The target is the ATP synthase epsilon chain from Gammaproteobacteria.

Target sequence: MSLELTIVSTERSIYKGQVSAVFAVGREGGFEIRPGHSHFLTCIETGHIYYDEVGKKQRQGLFVQGGLLEATPTSVIAVLDTAILTSEIDEEKEKEAILKATAALKHSGKINYSAALSELKESTTKLAILKELMQRRKH

Starting binder: MKKFKDEIEKDLDELEKIAGPDDPLVKEAKNQAEVYIDLIESEEDVKVKKQLKKVIKKLLKGTKGELKEKKKQ

Computed backbone of the complex, before any changes:
């Protein structure tokens, strides 16, 4: 059996299709949804959504920042505040952002420190997603 | 560089002992460490490498403190 996965944001429809598994990050940590999973609703934290399309070997993924996910035994719908496809992640831009935030942490006051930590969390998450999906492609 | 990686892995093991491998803060710290190590290895400027090393060590220390406070509650 499969799940019907629908991913939308406030700006666009991102994905709709049949998948065998969905992986996401909530407030309690990472979780996995497979066909037949009981009904639940949860908030999505800054992190990832990965999914395995039926009939394809390559896992797909995106960076997400806020939203809601609802699962039933046959469906998953994710309504996201921010969603960035892995193809849209600019690796060099994220590396530069990490370097800039690192320098800011050396000289920052409280306000700049919090912003630098938030930037680090965002950019390190994006790079971790790229690394995970690239490593899986080579297998 | 191998010595630095061993220090980071030891720090991550300590976090894991406090809160377990599935704790969201432990997973986040592992992601941060992995990304910083990759950046340090690819960076050629010695001043930038030193800064990256300092900050990741500081971040892991901060996470350790956060996890210990969480455990007391």
């Amino acid at each position: 059996m499969s799940l019907e996965l629908t991913i939308v944001s406030t700006e666009r429809s991102i994905y709709k299709g049949q998948v065998s598994a969905v992986f996401a990050v909530g407030r309690e940590g990472g979780f996995e949804i497979r066909p037949g999973h009981s009904h639940f609703l949860t908030c999505i934290e800054t992190g990832h959504i990965y999914y395995d399309e039926v009939g394809k070997k390559q896992r797909q993924g995106l960076f997400v920042q806020g939203g809601l996910l609802e699962a039933t035994p046959t469906s998953v719908i994710a309504v996201l505040d921010t969603a960035i496809l892995t193809s849209e992640i600019d690796e060099e831009k994220e590396k530069e952002a990490i370097l800039k935030a690192t320098a800011a942490l050396k000289h920052s006051g409280k306000i700049n420190y919090s912003a630098a930590l938030s930037e680090l969390k965002e950019s390190t998450t994006k790079l971790a997603i790229l690394k995970e999906l690239m490593q899986r492609r080579k297998h | 560089m191998k010595k630095f990686k061993d220090e980071i892995e030891k720090d991550l093991d300590e976090l894991e002992k406090i809160a377990g491998p599935d704790d969201p803060l432990v997973k986040e710290a592992k992601n941060q460490a992995e990304v910083y190590i990759d950046l340090i290895e690819s960076e050629e400027d010695v001043k930038v490498k030193k800064q990256l090393k300092k900050v990741i060590k500081k971040l892991l220390k901060g996470t350790k403190g956060e996890l210990k406070e969480k455990k007391k509650q």

Every structure and change in binding described here is computed, not measured.

Problem: Is p.Tyr36Asn + p.Leu39Phe a predicted gain, loss or neutral change for binding?

Solution: A loss. In the starting binder, Tyr36 packs against target Ile98 and Leu120 and hydrogen-bonds to Thr102, while Leu39 meets target Lys95 and Ile98. The variant has no reliable placement, perhaps because asparagine cannot replace the ring's broad surface.

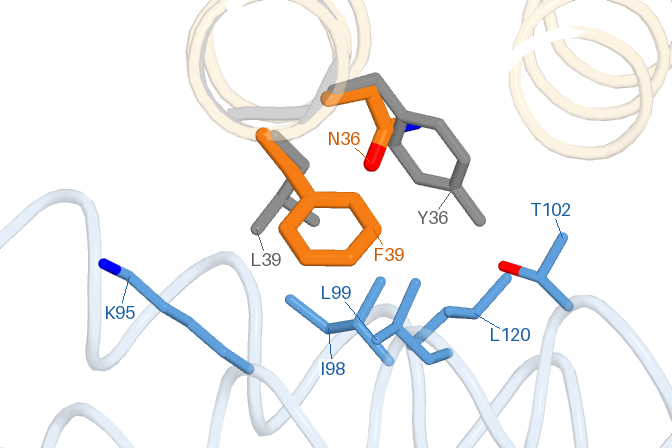
Overlay of p.Tyr36Asn + p.Leu39Phe on the earlier pose near Ile98 and Thr102, with old side chains gray, new ones orange and target residues blue. Only one of the repeated predictions is pictured each time, with dashes for its possible hydrogen bonds; the description keeps to bonds found in a majority of the models.

Problem: How does predicted affinity respond to p.Lys27Ile + p.Glu34Asp + p.Val35Ile + p.Leu39Phe?

Solution: It falls, and the pose becomes uncertain. On the binder's second helix, Lys27 only grazes target Gly30, but Glu34 salt-bridges target Lys131 and Val35 rests against Thr124 and Leu127. A shorter acid or bulkier hydrophobic residues could spoil that fit.

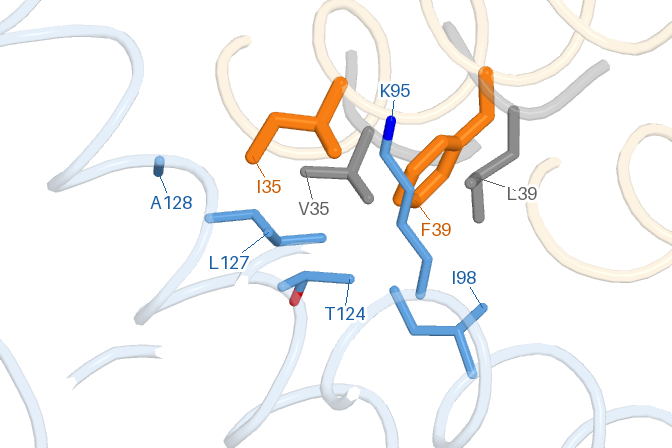
Mutations p.Val35Ile + p.Leu39Phe near target Ile98 and Leu127.

Problem: Is predicted binding enhanced by p.Glu28His + p.Val35Phe?

Solution: No, it is diminished, with no dependable pose. Binder Glu28 loses the charge that suits its neighbor, target Lys121, and phenylalanine may crowd valine's place beside target Leu127.

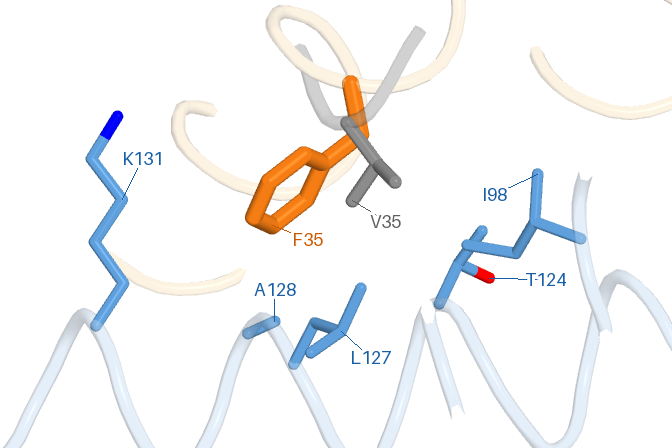
Mutation p.Val35Phe near target Thr124 and Leu127.

Problem: Should I prioritize p.Val35Gly + p.Leu39Ala when choosing binders to make?

Solution: No; predicted binding falls and docking is uncertain. Both mutations remove hydrophobic surface that meets target Leu127 or Ile98, and glycine may also loosen the helix.

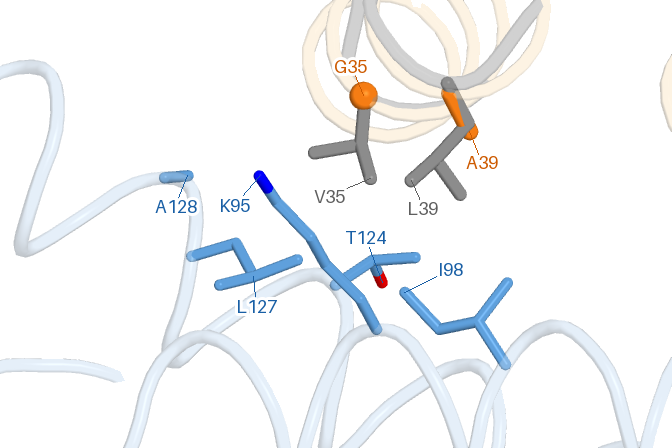
Overlay of p.Val35Gly + p.Leu39Ala on the earlier pose near target Ile98 and Leu127.

Problem: Suppose p.Gln32Ala + p.Val35Ile + p.Tyr36Arg + p.Leu39Trp were present. Would the binder be predicted to be poorer?

Solution: Yes, and it finds no convincing pose. Binder Gln32, which lies against target Thr124, is shortened, and arginine brings charge to tyrosine's hydrophobic surroundings. No single mutation can be blamed.

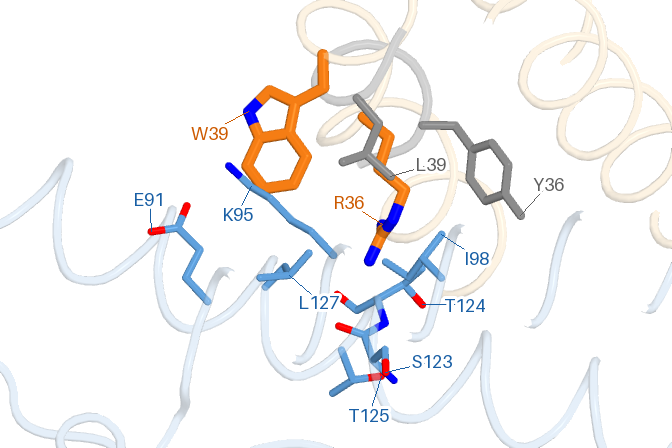
Overlay of p.Tyr36Arg + p.Leu39Trp on the earlier pose near target Lys95 and Ile98.

Problem: Label p.Glu28Asp + p.Tyr36Asn + p.Asp38Glu + p.Leu39Ile as a predicted gain, loss or neutral change.

Solution: A loss, without a trustworthy pose. The acids facing target Lys121 and Lys131 keep their charge but change reach, possibly straining binder Asp38's salt bridge to Lys131. The ring at 36 disappears again.

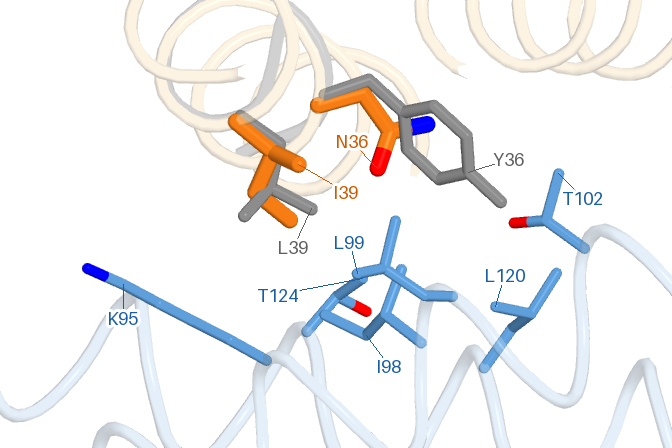
Overlay of p.Tyr36Asn + p.Leu39Ile on the earlier pose near target Ile98 and Thr102.

Problem: Describe the change in predicted affinity from p.Gln32Met + p.Leu52Asp.

Solution: It drops, and placement is unresolved. Leu52, on the binder's third helix, contacts target Leu99 and Thr102. Burying aspartate there is probably costly, though methionine near target Thr124 may contribute.

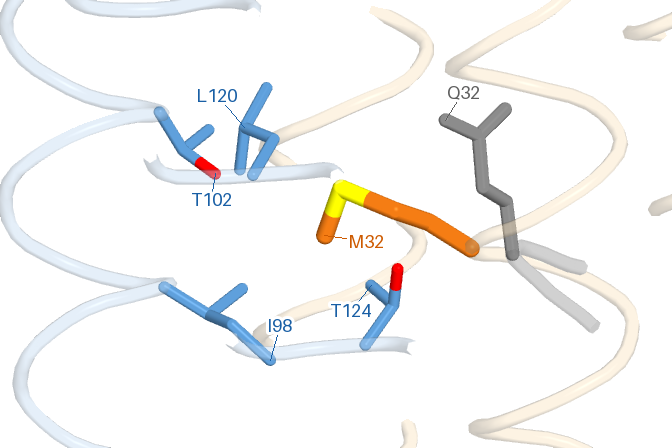
Mutation p.Gln32Met near target Leu120 and Thr124.

Problem: Does p.Glu34Asp + p.Leu59Phe enhance predicted binding?

Solution: No, it weakens it, leaving the pose in doubt. Aspartate may fall short of target Lys131. Binder Leu59 only brushes target Leu117 and Leu120, so the ring's effect is unclear.

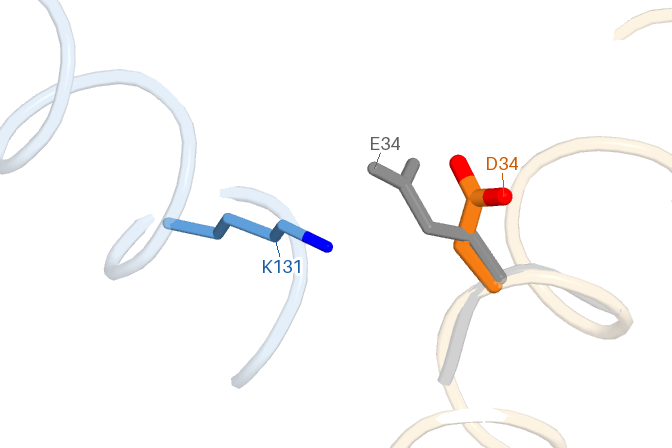
Overlay of p.Glu34Asp on the earlier pose near target Lys131.

Problem: Does p.Gln32Glu deserve priority?

Solution: No; predicted binding declines, with no settled pose. Glutamate nearly matches glutamine in shape, suggesting that negative charge is unwelcome against target Thr124. The starting binder remains the working design.

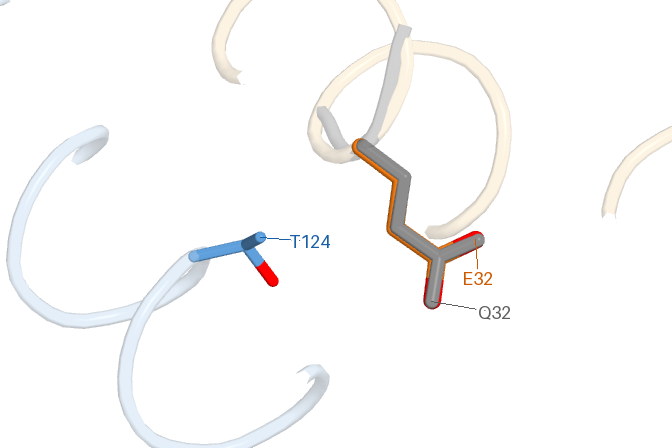
Overlay of p.Gln32Glu on the earlier pose near target Thr124.

Problem: With p.Ile56Tyr, would predicted binding be poorer?

Solution: No, better, and this becomes the working design. Neither side chain steadily touches the target, so the effect seems indirect. The binder shifts: its Pro24 meets target Gly30, and its Asn31 meets Lys131 and hydrogen-bonds to Glu132. It gives up Glu28's packing with target Lys121, Val35's with Thr124, and Tyr36's hydrogen bond to Thr102.

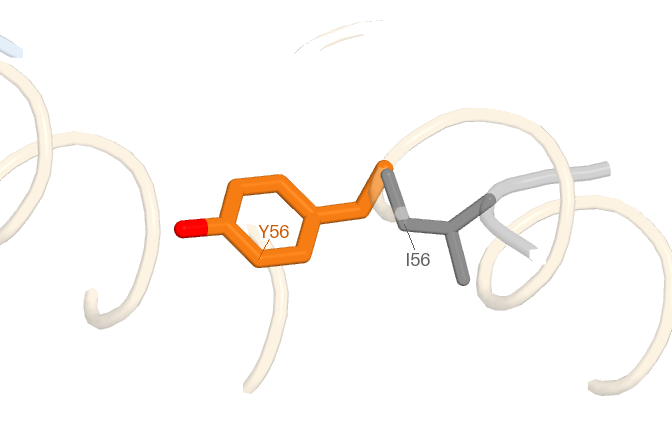
Mutation p.Ile56Tyr, with no target residue close enough to draw.

Problem: Is p.Ser42Glu a predicted gain, loss or neutral change?

Solution: Neutral, so it is not kept. Serine has no steady partner, whereas glutamate salt-bridges target Lys95. An exposed ion pair may barely repay the water it displaces.

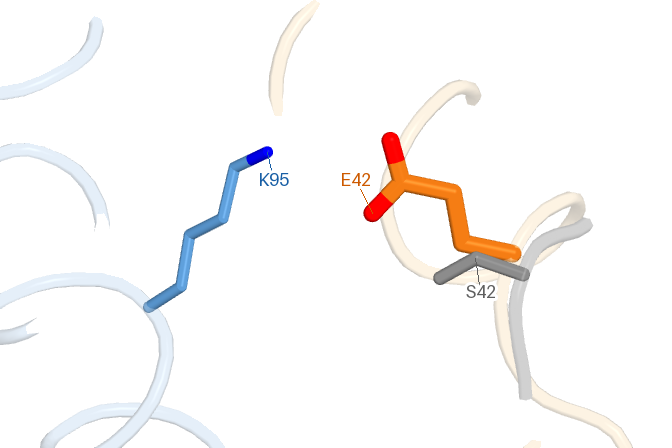
Mutation p.Ser42Glu beside target Lys95.

Problem: What happens to predicted affinity with p.Gln32Ser + p.Gln51Trp + p.Leu52Ala + p.Lys70Tyr?

Solution: It falls sharply, and no firm pose emerges. Binder Gln51 and Leu52 both contact target Thr102, so enlarging one and shrinking the other may disrupt the fit. Serine shortens the reach toward target Thr124, while binder Lys70 is peripheral.

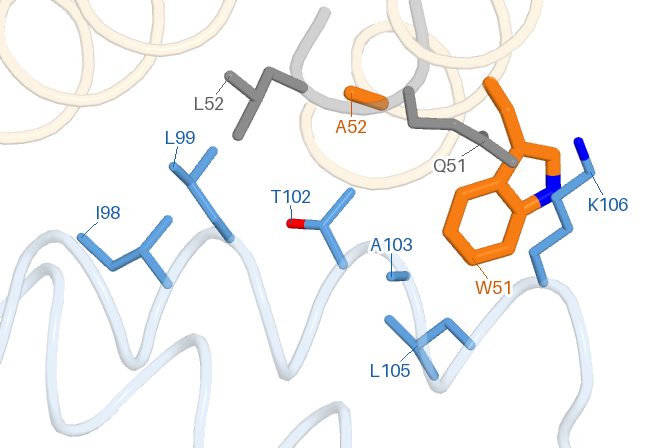
Mutations p.Gln51Trp + p.Leu52Ala near target Leu99 and Thr102.

Problem: Is predicted binding enhanced by p.Leu39Ile + p.Glu43Asn + p.Leu59Met + p.Gln73Arg?

Solution: No, it is greatly diminished, with docking unresolved. Binder loop residues Glu43 and Gln73 hardly reach the target. The reshaped leucines are likelier causes: Leu39 meets target Lys95 and Ile98, and Leu59 now meets Thr124.

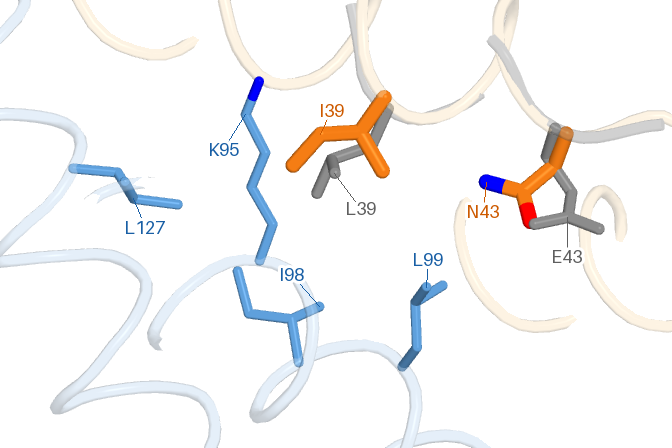
Overlay of p.Leu39Ile + p.Glu43Asn on the earlier pose near target Lys95 and Leu99.

Problem: Should I prioritize p.Gln32His?

Solution: No; predicted binding drops steeply and the pose is unreliable. A rigid ring replaces flexible glutamine against target Thr124, but that contact alone does not explain so large a loss.

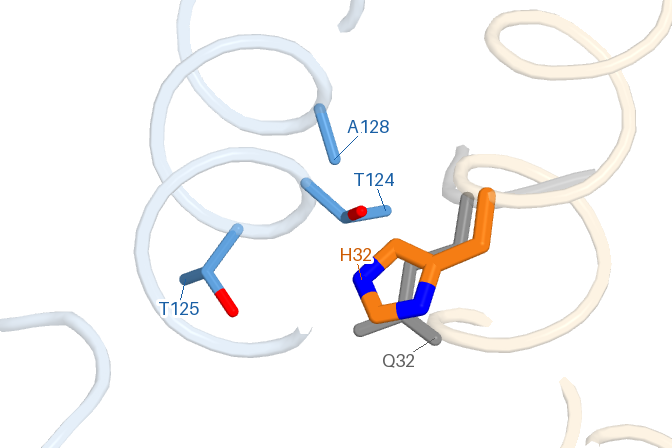
Mutation p.Gln32His near target Thr124 and Ala128.

Problem: Suppose p.Leu52Phe + p.Val55Gly were present. Would predicted binding suffer?

Solution: No, it improves, and both join the working design. Phenylalanine keeps target Leu99 and trades Thr102 for Lys95 and Ile98. Glycine only skims target Thr102 and Leu120, where valine packed, perhaps making room for a new fit. As the binder shifts, its Val35, Leu39 and Val48 gain target Ala128, Leu127 and Leu99, respectively, while its Pro24 and Asn31 lose some packing.

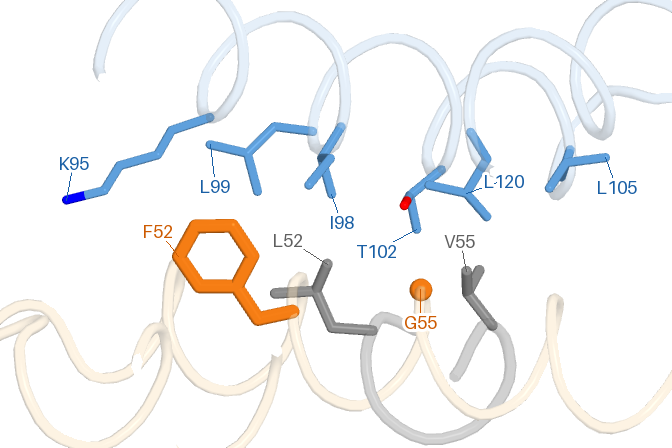
Mutations p.Leu52Phe + p.Val55Gly near target Ile98, Leu99 and Thr102.

Problem: Label p.Phe52Ala + p.Gly55Trp as a predicted gain, loss or neutral change.

Solution: A large loss, with no credible pose. Alanine probably leaves a gap beside target Ile98 and Leu99, while tryptophan may collide with Thr102 and Leu120.

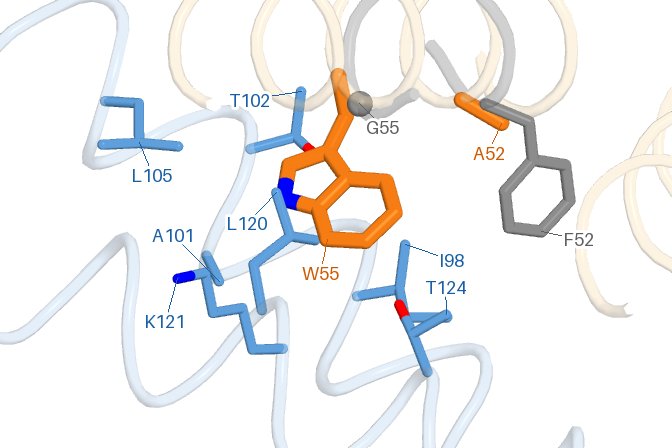
Overlay of p.Phe52Ala + p.Gly55Trp on the earlier pose near target Ile98, Thr102 and Leu120.

Problem: Describe the change in predicted affinity from p.Gln32His + p.Ser42Glu + p.Lys54Glu + p.Lys58Phe.

Solution: It rises, and all four are kept. Binder Glu54 replaces a like-charge pairing with a salt bridge to target Lys106. Phe58 extends lysine's contact with target Leu105 to Thr102, Lys106 and Tyr113. Glu42 bridges target Lys95, though near the like-charged Glu91, and His32 retains target Thr124. Since these last two mutations were neutral and very unfavorable alone in an earlier design, positions 54 and 58 plausibly drive the gain, but this trial cannot isolate them.

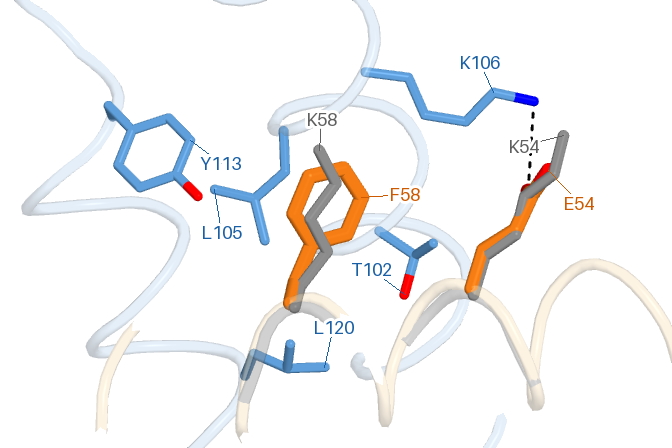
Mutations p.Lys54Glu + p.Lys58Phe near target Leu105, Lys106 and Tyr113.

The best design carries p.Gln32His + p.Ser42Glu + p.Leu52Phe + p.Lys54Glu + p.Val55Gly + p.Ile56Tyr + p.Lys58Phe. Its modelled interface is confident, and its predicted binding is far better than the start's.

Final binder: MKKFKDEIEKDLDELEKIAGPDDPLVKEAKNHAEVYIDLIEEEEDVKVKKQFKEGYKFLLKGTKGELKEKKKQ

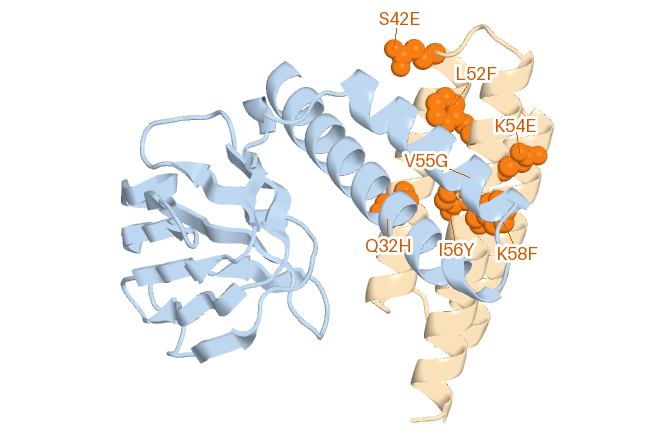
The final complex, with the target pale blue, the binder pale orange and changed side chains as orange spheres.

The predictions favor two binder helices covering the target's helical hydrophobic surface. Binder Val35, Tyr36, Leu39 and Leu59 meet target Ile98, Leu120, Thr124 and Leu127, with Tyr36 hydrogen-bonding to Thr124. Aromatic rings suit position 52, against target Ile98 and Leu99, and position 58, against Leu105 and Tyr113. Glycine at 55 accompanies the ring at 52, and tyrosine at 56 appears to help indirectly.

Around this core, they favor acids facing target lysines: binder Glu28 and Glu66 for Lys121, Asp38 for Lys131, Glu54 for Lys106 and, less decisively, Glu42 for Lys95. They disfavor negative charge at 32 and, on evidence from combined mutations only, replacing residues 35, 36 or 39, a small or charged residue at 52, and great bulk at 55.